Student: The target is a bacterial iron-binding protein with a CDGSH-type zinc finger domain: MKIKATENGPYLIEVTEAKIIRGGKEEMLSQKTIALCRCGQSSNKPFCDGTHRKCEFKGEVVEIEVK

The starting binder is an antibody Fv: VH: EVQLVESGGGLVQPKGSLKLSCATSGFIFSWYWMHWVRQAPGKDLEWVARIQLESSDYATYYAASVKDRITISRDDSQSMLYLEMNSLRSEDTAMYYCVRDGGFTYPFAMEFWGQGTTLTVSS VL: EIQMTQTTSSLSASLGDRVTISCRASQDIDDDVNWYQQQPDGAVKLLIYYADILESGVPSRFSGSGSGTDYSLTITNLEQEDIATYFCQQSYDDPPTFGGGTKLEIK

A model of the two together, with the target as the first chain:
Amino acid sequence: MKIKATENGPYLIEVTEAKIIRGGKEEMLSQKTIALCRCGQSSNKPFCDGTHRKCEFKGEVVEIEVK
Amino acid sequence: EVQLVESGGGLVQPKGSLKLSCATSGFIFSWYWMHWVRQAPGKDLEWVARIQLESSDYATYYAASVKDRITISRDDSQSMLYLEMNSLRSEDTAMYYCVRDGGFTYPFAMEFWGQGTTLTVSS
Amino acid sequence: EIQMTQTTSSLSASLGDRVTISCRASQDIDDDVNWYQQQPDGAVKLLIYYADILESGVPSRFSGSGSGTDYSLTITNLEQEDIATYFCQQSYDDPPTFGGGTKLEIK
Repeated sequence: MKIKATENGPYLIEVTEAKIIRGGKEEMLSQKTIALCRCGQSSNKPFCDGTHRKCEFKGEVVEIEVK
Repeated sequence: EVQLVESGGGLVQPKGSLKLSCATSGFIFSWYWMHWVRQAPGKDLEWVARIQLESSDYATYYAASVKDRITISRDDSQSMLYLEMNSLRSEDTAMYYCVRDGGFTYPFAMEFWGQGTTLTVSS
Repeated sequence: EIQMTQTTSSLSASLGDRVTISCRASQDIDDDVNWYQQQPDGAVKLLIYYADILESGVPSRFSGSGSGTDYSLTITNLEQEDIATYFCQQSYDDPPTFGGGTKLEIK
């Protein structure tokens, strides 16, 4: 599994299979990338909604490989 | 299976009104921003509007070309998206697509599209 | 608002070919570009998002590349089903905007 912190943007999580559980409901994802808010200002936390561009968030690129 | 089925298109007189519907299934509708995107015959795709989630008080956004003439709305309990259009003009003639946003995979990616419904404004 | 330009409006190629479709933004869009395939009957599907990430279920013969203002969609081993119009779209700023499309024909 790879997690990428994008330049000035969200965390991107590449998943082969994942289950999203939210408010007692669930969805399965297959072969997808999940974008997580890094700036803390999304109106759909914890998911990215593009607000990092409006607040001029700054962050370096980092890649993390997880076993 | 994700399904988006538009309806309510047809032939309308100038300055008339029409309400488009999109019935959705196969996903948790209340988790996703929804869009309308249109394409006039032989023209480019044009984003028209989006509606966000209950967590943002169903915030709505519109293209400048249609602002104040249209209203996007949703019914999360019935998994329905709507586009109410008033004061119709000839340039509103287009195929209208119901679109599910990429959401938690990537916002503003137009991930799933319906087959579209055609609005024709007569001259 | 950000303009997206696809200077090639149509393109002819043979089955098995490699084709590249270009898209240019009116400003740096930081890889926030998506690519769509529109079939002749009007059906549209997402191919690629964030410049180079392949949508689930899309064949690996599709790929995206580019940075800054210049982006490309590449199709290798061209197949009959690839006859379509291809659009880029920026996700960087409101409103989302599309390129004018590149129609791909098989000769």

Where do they meet?

Tutor: All structures and binding effects here are computed, and only experiments could confirm them. H: and L: mark the binder's heavy and light chains, target residues have no prefix, and numbering is sequential along each chain.

CDR-H1 lies against the strand from Lys25 to Glu27. CDR-H3 reaches Ile20, Leu29 and Phe47, CDR-L2 follows Ser30 through Thr33, and the other light-chain loops meet Arg53.

Student: H:Gly102 in CDR-H3 has no stable target contact. Tell me what H:G102L does to affinity.

Tutor: Raises it, in the prediction, so this becomes the incumbent, the design that edits build on. The leucine only grazes Lys32, while H:Tyr106 gains a hydrogen bond to Arg53. Replacing a flexible glycine may steady the loop.

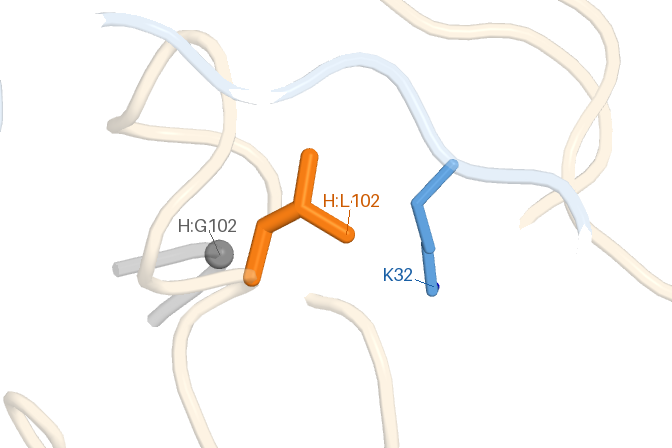
H:G102L beside Lys32, with the old side chain gray, the new one orange and target residues blue. The close-ups each come from a single predicted structure, whose polar contacts are dashed; some don't hold up in repeat predictions, and the text doesn't count them.

Student: H:Tyr32 rests against Glu27 and hydrogen-bonds to it. Describe how the H:Y32M variant binds compared with the incumbent.

Tutor: It is predicted to bind far more weakly. No reliable pose emerges, so the new contacts are unknown, but methionine lacks both the ring and the hydroxyl that tyrosine offers Glu27.

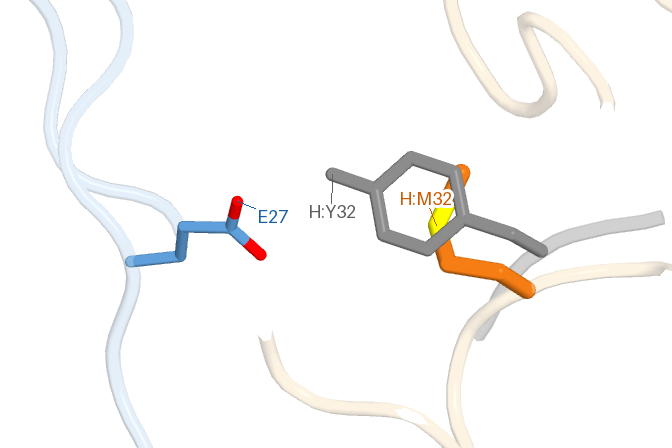
H:Y32M beside Glu27.

Student: H:Thr105 sits against Thr33. Does H:T105L help or hurt?

Tutor: It hurts predicted binding. Leucine touches Lys32, Thr33 and Ile34 and forms a backbone hydrogen bond with Ala35, but H:Tyr106 loses its bond to Arg53. The extra bulk may shift the loop unfavorably.

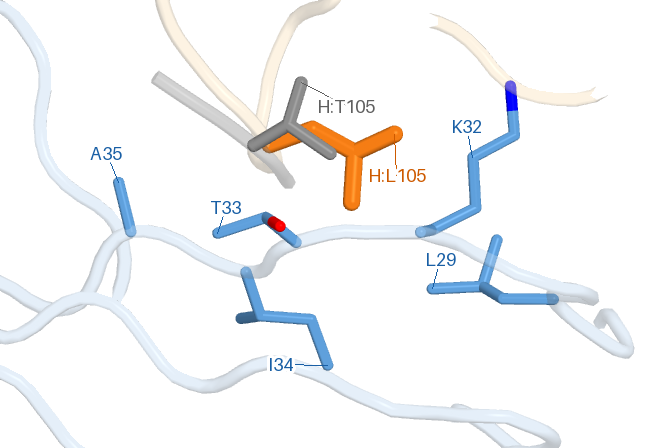
H:T105L with Lys32, Thr33, Ile34 and Ala35.

Student: H:Thr105 still contacts Thr33, then, and L:Glu55 forms a salt bridge with Lys32. Where does H:T105S + L:E55Q land relative to the incumbent?

Tutor: Above it in predicted affinity, and both edits carry forward. H:Ser105 contacts Gln31 and hydrogen-bonds with Thr33, while L:Gln55 brushes Gln31. Lys32 loses its salt bridges to both L:Glu55 and H:Glu111, and the latter now bonds to Gln31. This stretch may suit neutral polar partners, though neither edit can be credited alone.

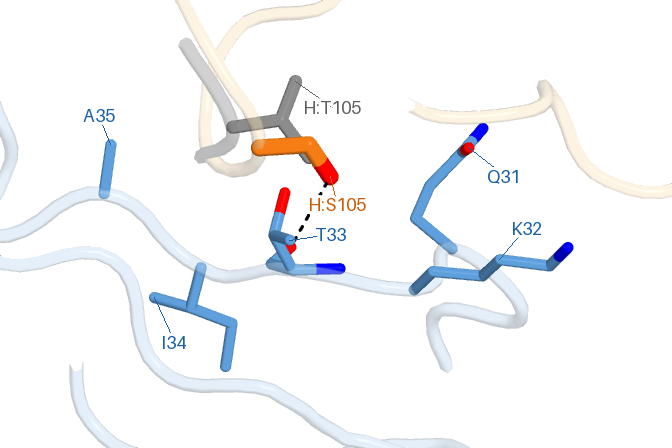
H:T105S with the stretch from Gln31 to Ala35.

Student: Given that new hydrogen bond from H:Glu111 to Gln31, does H:E111L compromise binding?

Tutor: No, it's a predicted improvement and the new incumbent. Leucine makes no lasting target contact, but the H:Gly103 backbone now bonds to Gln31, H:Ser105 bonds to the Thr33 side chain, and H:Leu53 meets Asn44. Perhaps removing a charge that has lost its salt bridge lets CDR-H3 settle better.

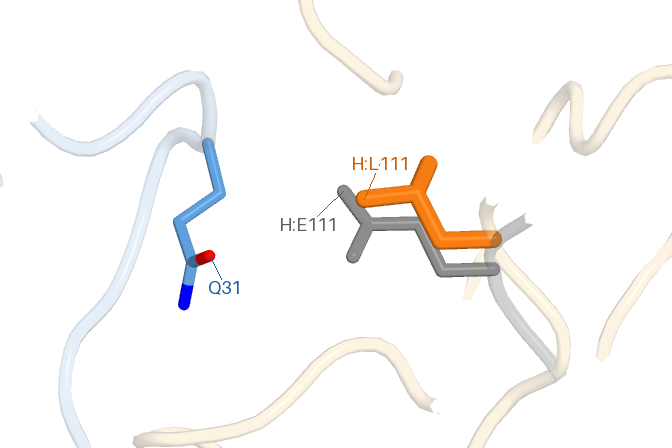
H:E111L near Gln31.

Student: H:Ser30 in CDR-H1 just brushes Lys25. I would like to know how H:S30D compares with the incumbent in affinity.

Tutor: It matches closely in the prediction and is not kept. Aspartate forms a salt bridge with Lys25, but the attraction may only repay the cost of pulling both charges from water.

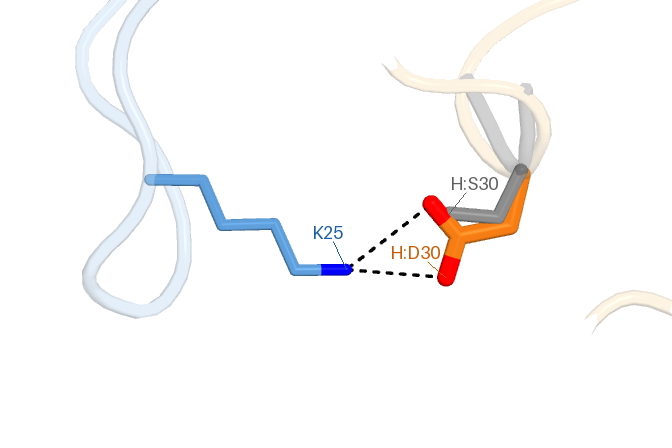
H:S30D beside Lys25.

Student: H:Ile28 lies against Lys25 and Glu27, its backbone bonding to Glu27, while H:Asp57 has no stable contact. Tell me what H:I28T + H:D57G does to affinity.

Tutor: Leaves it about unchanged, as modelled, so the incumbent stays. Threonine keeps the backbone bond and trades the packing for another hydrogen bond to Glu27, possibly an even exchange. H:Gly57 also stays clear of the target.

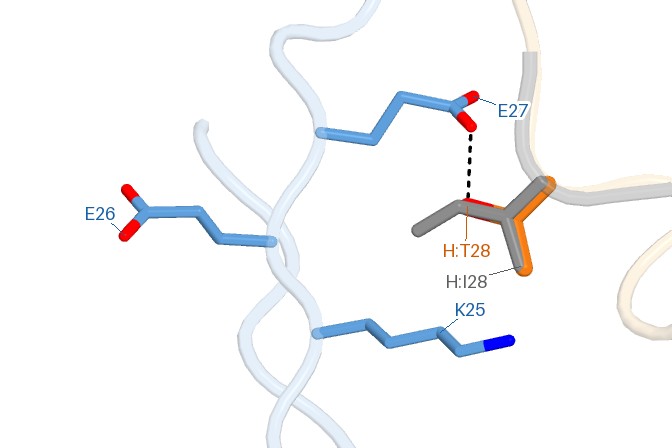
H:I28T with Lys25, Glu26 and Glu27.

Student: Besides H:Ile28 on that strand, there is the framework residue L:Tyr49, hydrogen-bonded to the Thr33 side chain and the backbone of Lys32 and Thr33. Describe how H:I28Y + L:Y49K binds.

Tutor: Far more weakly than the incumbent, by prediction. H:Tyr28 retains the isoleucine's contacts, whereas L:Lys49 only skims Gln31 through Thr33, and L:Ser56 loses its bond to the Gln31 backbone. The lost bonds and a positive charge near Lys32 make the light-chain edit the likelier cause, but no variant separates the two.

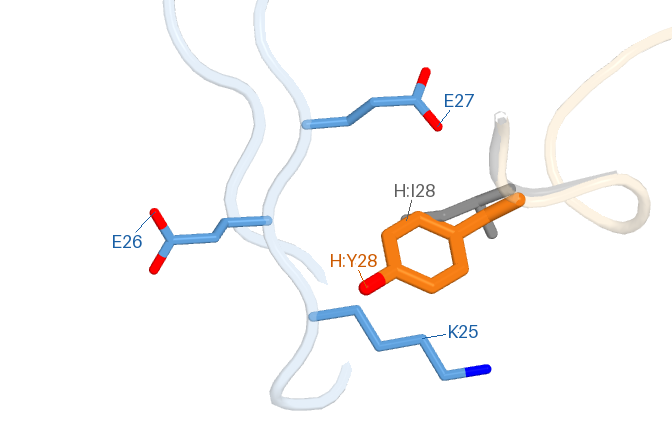
H:I28Y with Lys25, Glu26 and Glu27.

Student: L:Asp30 grazes Arg53, and L:Ser91 has no persistent contact. Does L:D30Y + L:S91A help or hurt?

Tutor: Neither, in computed binding, and the pair is dropped. Neither new residue engages the target, which suggests these positions contribute little here.

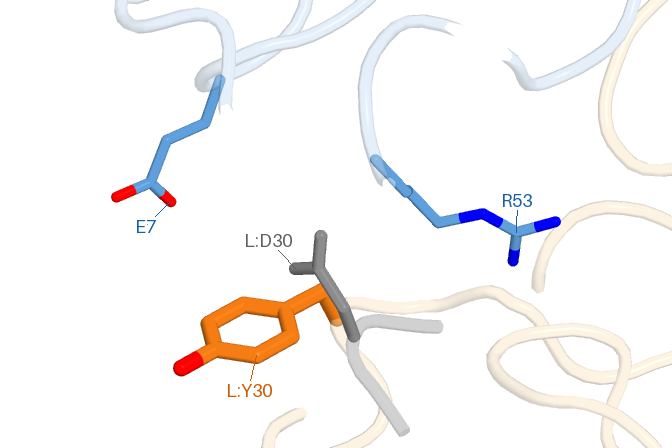
L:D30Y with Glu7 and Arg53.

Student: H:Ser105 hydrogen-bonds to both the backbone and side chain of Thr33. Where does H:S105G land relative to the incumbent?

Tutor: Far below it in predicted affinity. Glycine loses those bonds and only brushes Ala35, Phe47 and Cys48. Its neighbor H:Tyr106 leaves Pro10, Cys48 and His52 for Thr33. With leucine also unfavorable, a small hydroxyl-bearing side chain here probably holds the loop in position.

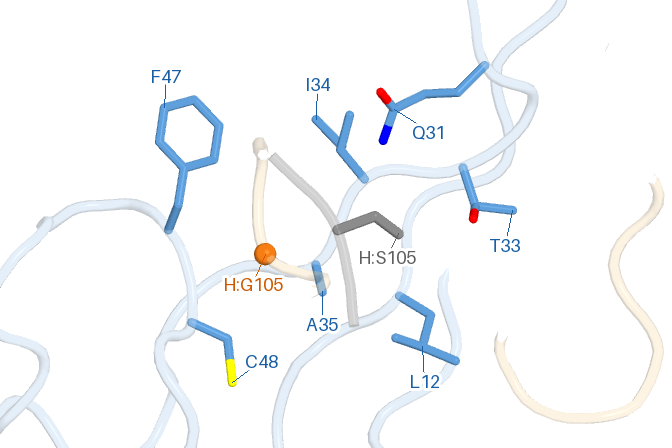
H:S105G with Thr33, Ala35, Phe47 and Cys48.

Student: Back to H:Tyr32, with its packing and hydrogen bond at Glu27. Does H:Y32N compromise binding?

Tutor: Yes, severely, according to the prediction. Asparagine makes no stable target contact, and the bond from H:Gly103 to Gln31 disappears. Since neither methionine nor this short polar residue substitutes, the site probably needs tyrosine's combination of reach, ring and hydroxyl.

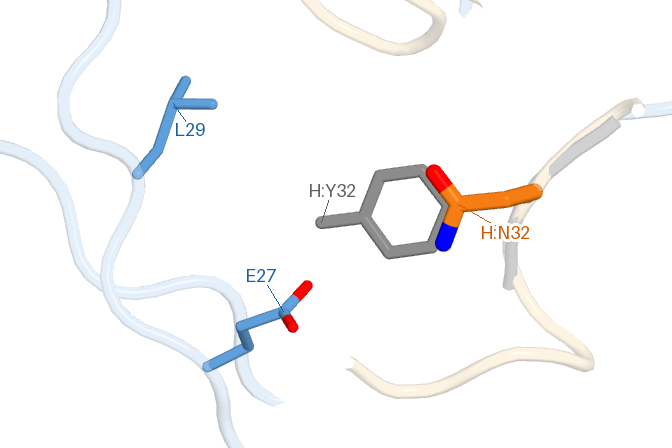
H:Y32N with Glu27 and Leu29.

Student: H:Phe112, at the end of CDR-H3, scarcely reaches the target's Ser30. How does H:F112M compare with the incumbent in affinity?

Tutor: The predictions match closely, so the incumbent stands. Methionine has no regular contact with the target, and there is apparently little to lose.

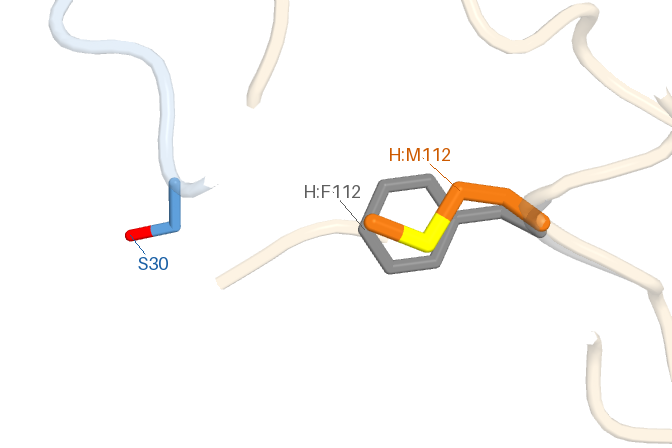
H:F112M near the target's Ser30.

Student: H:Phe104 nestles among Ile20, Leu29 and Phe47, with a backbone-to-backbone hydrogen bond to Ala35. Tell me what H:F104W does to affinity.

Tutor: Lowers it sharply, as computed. Tryptophan keeps all those contacts, so they don't explain the drop. Elsewhere, H:Ser105 and L:Ser56 lose bonds to the target backbone and H:Leu53 leaves Asn44. The larger ring may fit only by displacing other parts of the interface.

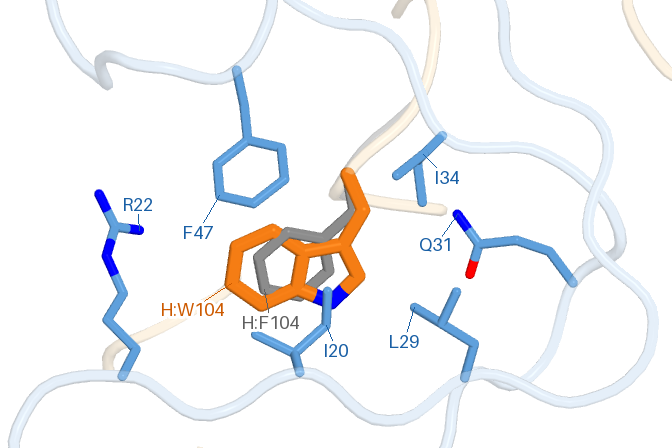
H:F104W with Ile20, Leu29 and Phe47.

Student: H:Phe27 lightly touches Glu27, and H:Phe104 occupies that hydrophobic patch. Describe how H:F27R + H:F104H binds compared with the incumbent.

Tutor: It is expected to bind far more weakly. H:Arg27 gains packing and a salt bridge with Glu27, plus a bond to the Met28 backbone. H:His104 keeps Ile20 and Phe47 but loses Leu29, and its backbone bonds to Asn44 instead of Ala35. A smaller, polar ring plausibly suits the patch poorly, although the edits' effects cannot be separated.

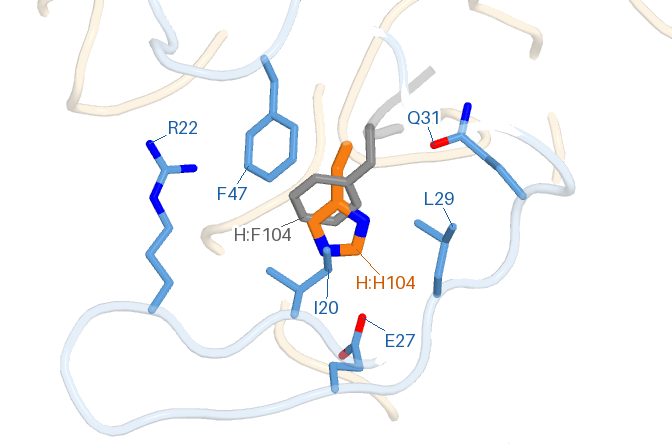
H:F104H with Ile20, Leu29 and Phe47.

Student: H:Tyr106 lies against Pro10, Cys48 and His52 and hydrogen-bonds to Arg53. Does H:Y106G help or hurt?

Tutor: It hurts modelled binding. Glycine manages only glancing contact with Ala35 and Cys48, and L:Ile53 comes away from Lys32. Removing the ring probably uncovers that surface and loosens the loop.

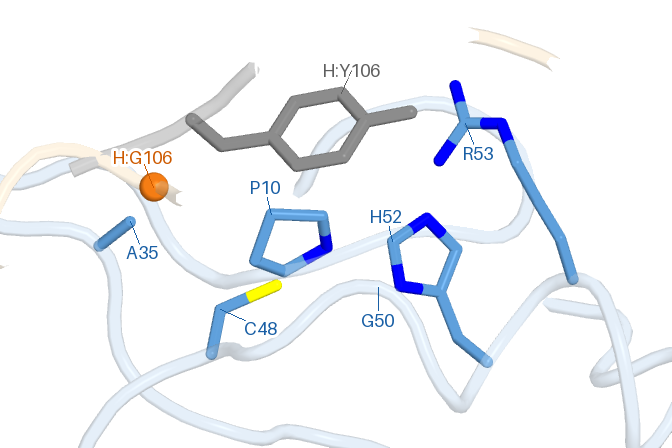
H:Y106G with Pro10, Cys48, His52 and Arg53.

Student: Which design comes out best overall?

Tutor: The one carrying H:G102L + H:T105S + H:E111L + L:E55Q. Its predicted binding is far better than the starting design's, and its interface is modelled with confidence. Its sequence is: VH: EVQLVESGGGLVQPKGSLKLSCATSGFIFSWYWMHWVRQAPGKDLEWVARIQLESSDYATYYAASVKDRITISRDDSQSMLYLEMNSLRSEDTAMYYCVRDLGFSYPFAMLFWGQGTTLTVSS VL: EIQMTQTTSSLSASLGDRVTISCRASQDIDDDVNWYQQQPDGAVKLLIYYADILQSGVPSRFSGSGSGTDYSLTITNLEQEDIATYFCQQSYDDPPTFGGGTKLEIK

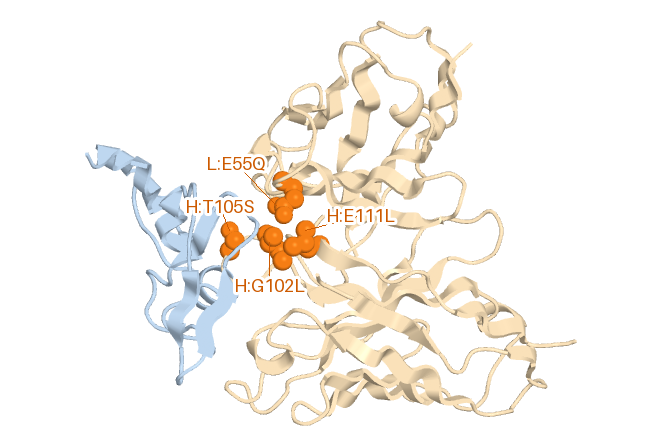
The final complex, with the target pale blue, the binder pale orange and the side chains that differ from the start as orange spheres.

Student: What does this target want from a binder?

Tutor: The predictions favor a closely fitted CDR-H3: H:Phe104 on Ile20, Leu29 and Phe47, the small hydroxyl-bearing H:Ser105 at Thr33, and aromatic H:Tyr106 spanning Pro10, Cys48, His52 and Arg53. They favor H:Tyr32 at Glu27 and, less certainly, L:Tyr49 along Lys32 and Thr33. H:Leu102 and H:Leu111 seem to help indirectly, and neutral L:Gln55 is favored together with H:Ser105.

They argue against enlarging H:Phe104 and probably against making it polar, against leucine or glycine in place of H:Ser105, and against removing the ring of H:Tyr32 or H:Tyr106. An extra salt bridge to Lys25 brings no predicted gain, so preserving the central packing and hydrogen bonds appears to matter more than adding charge pairs.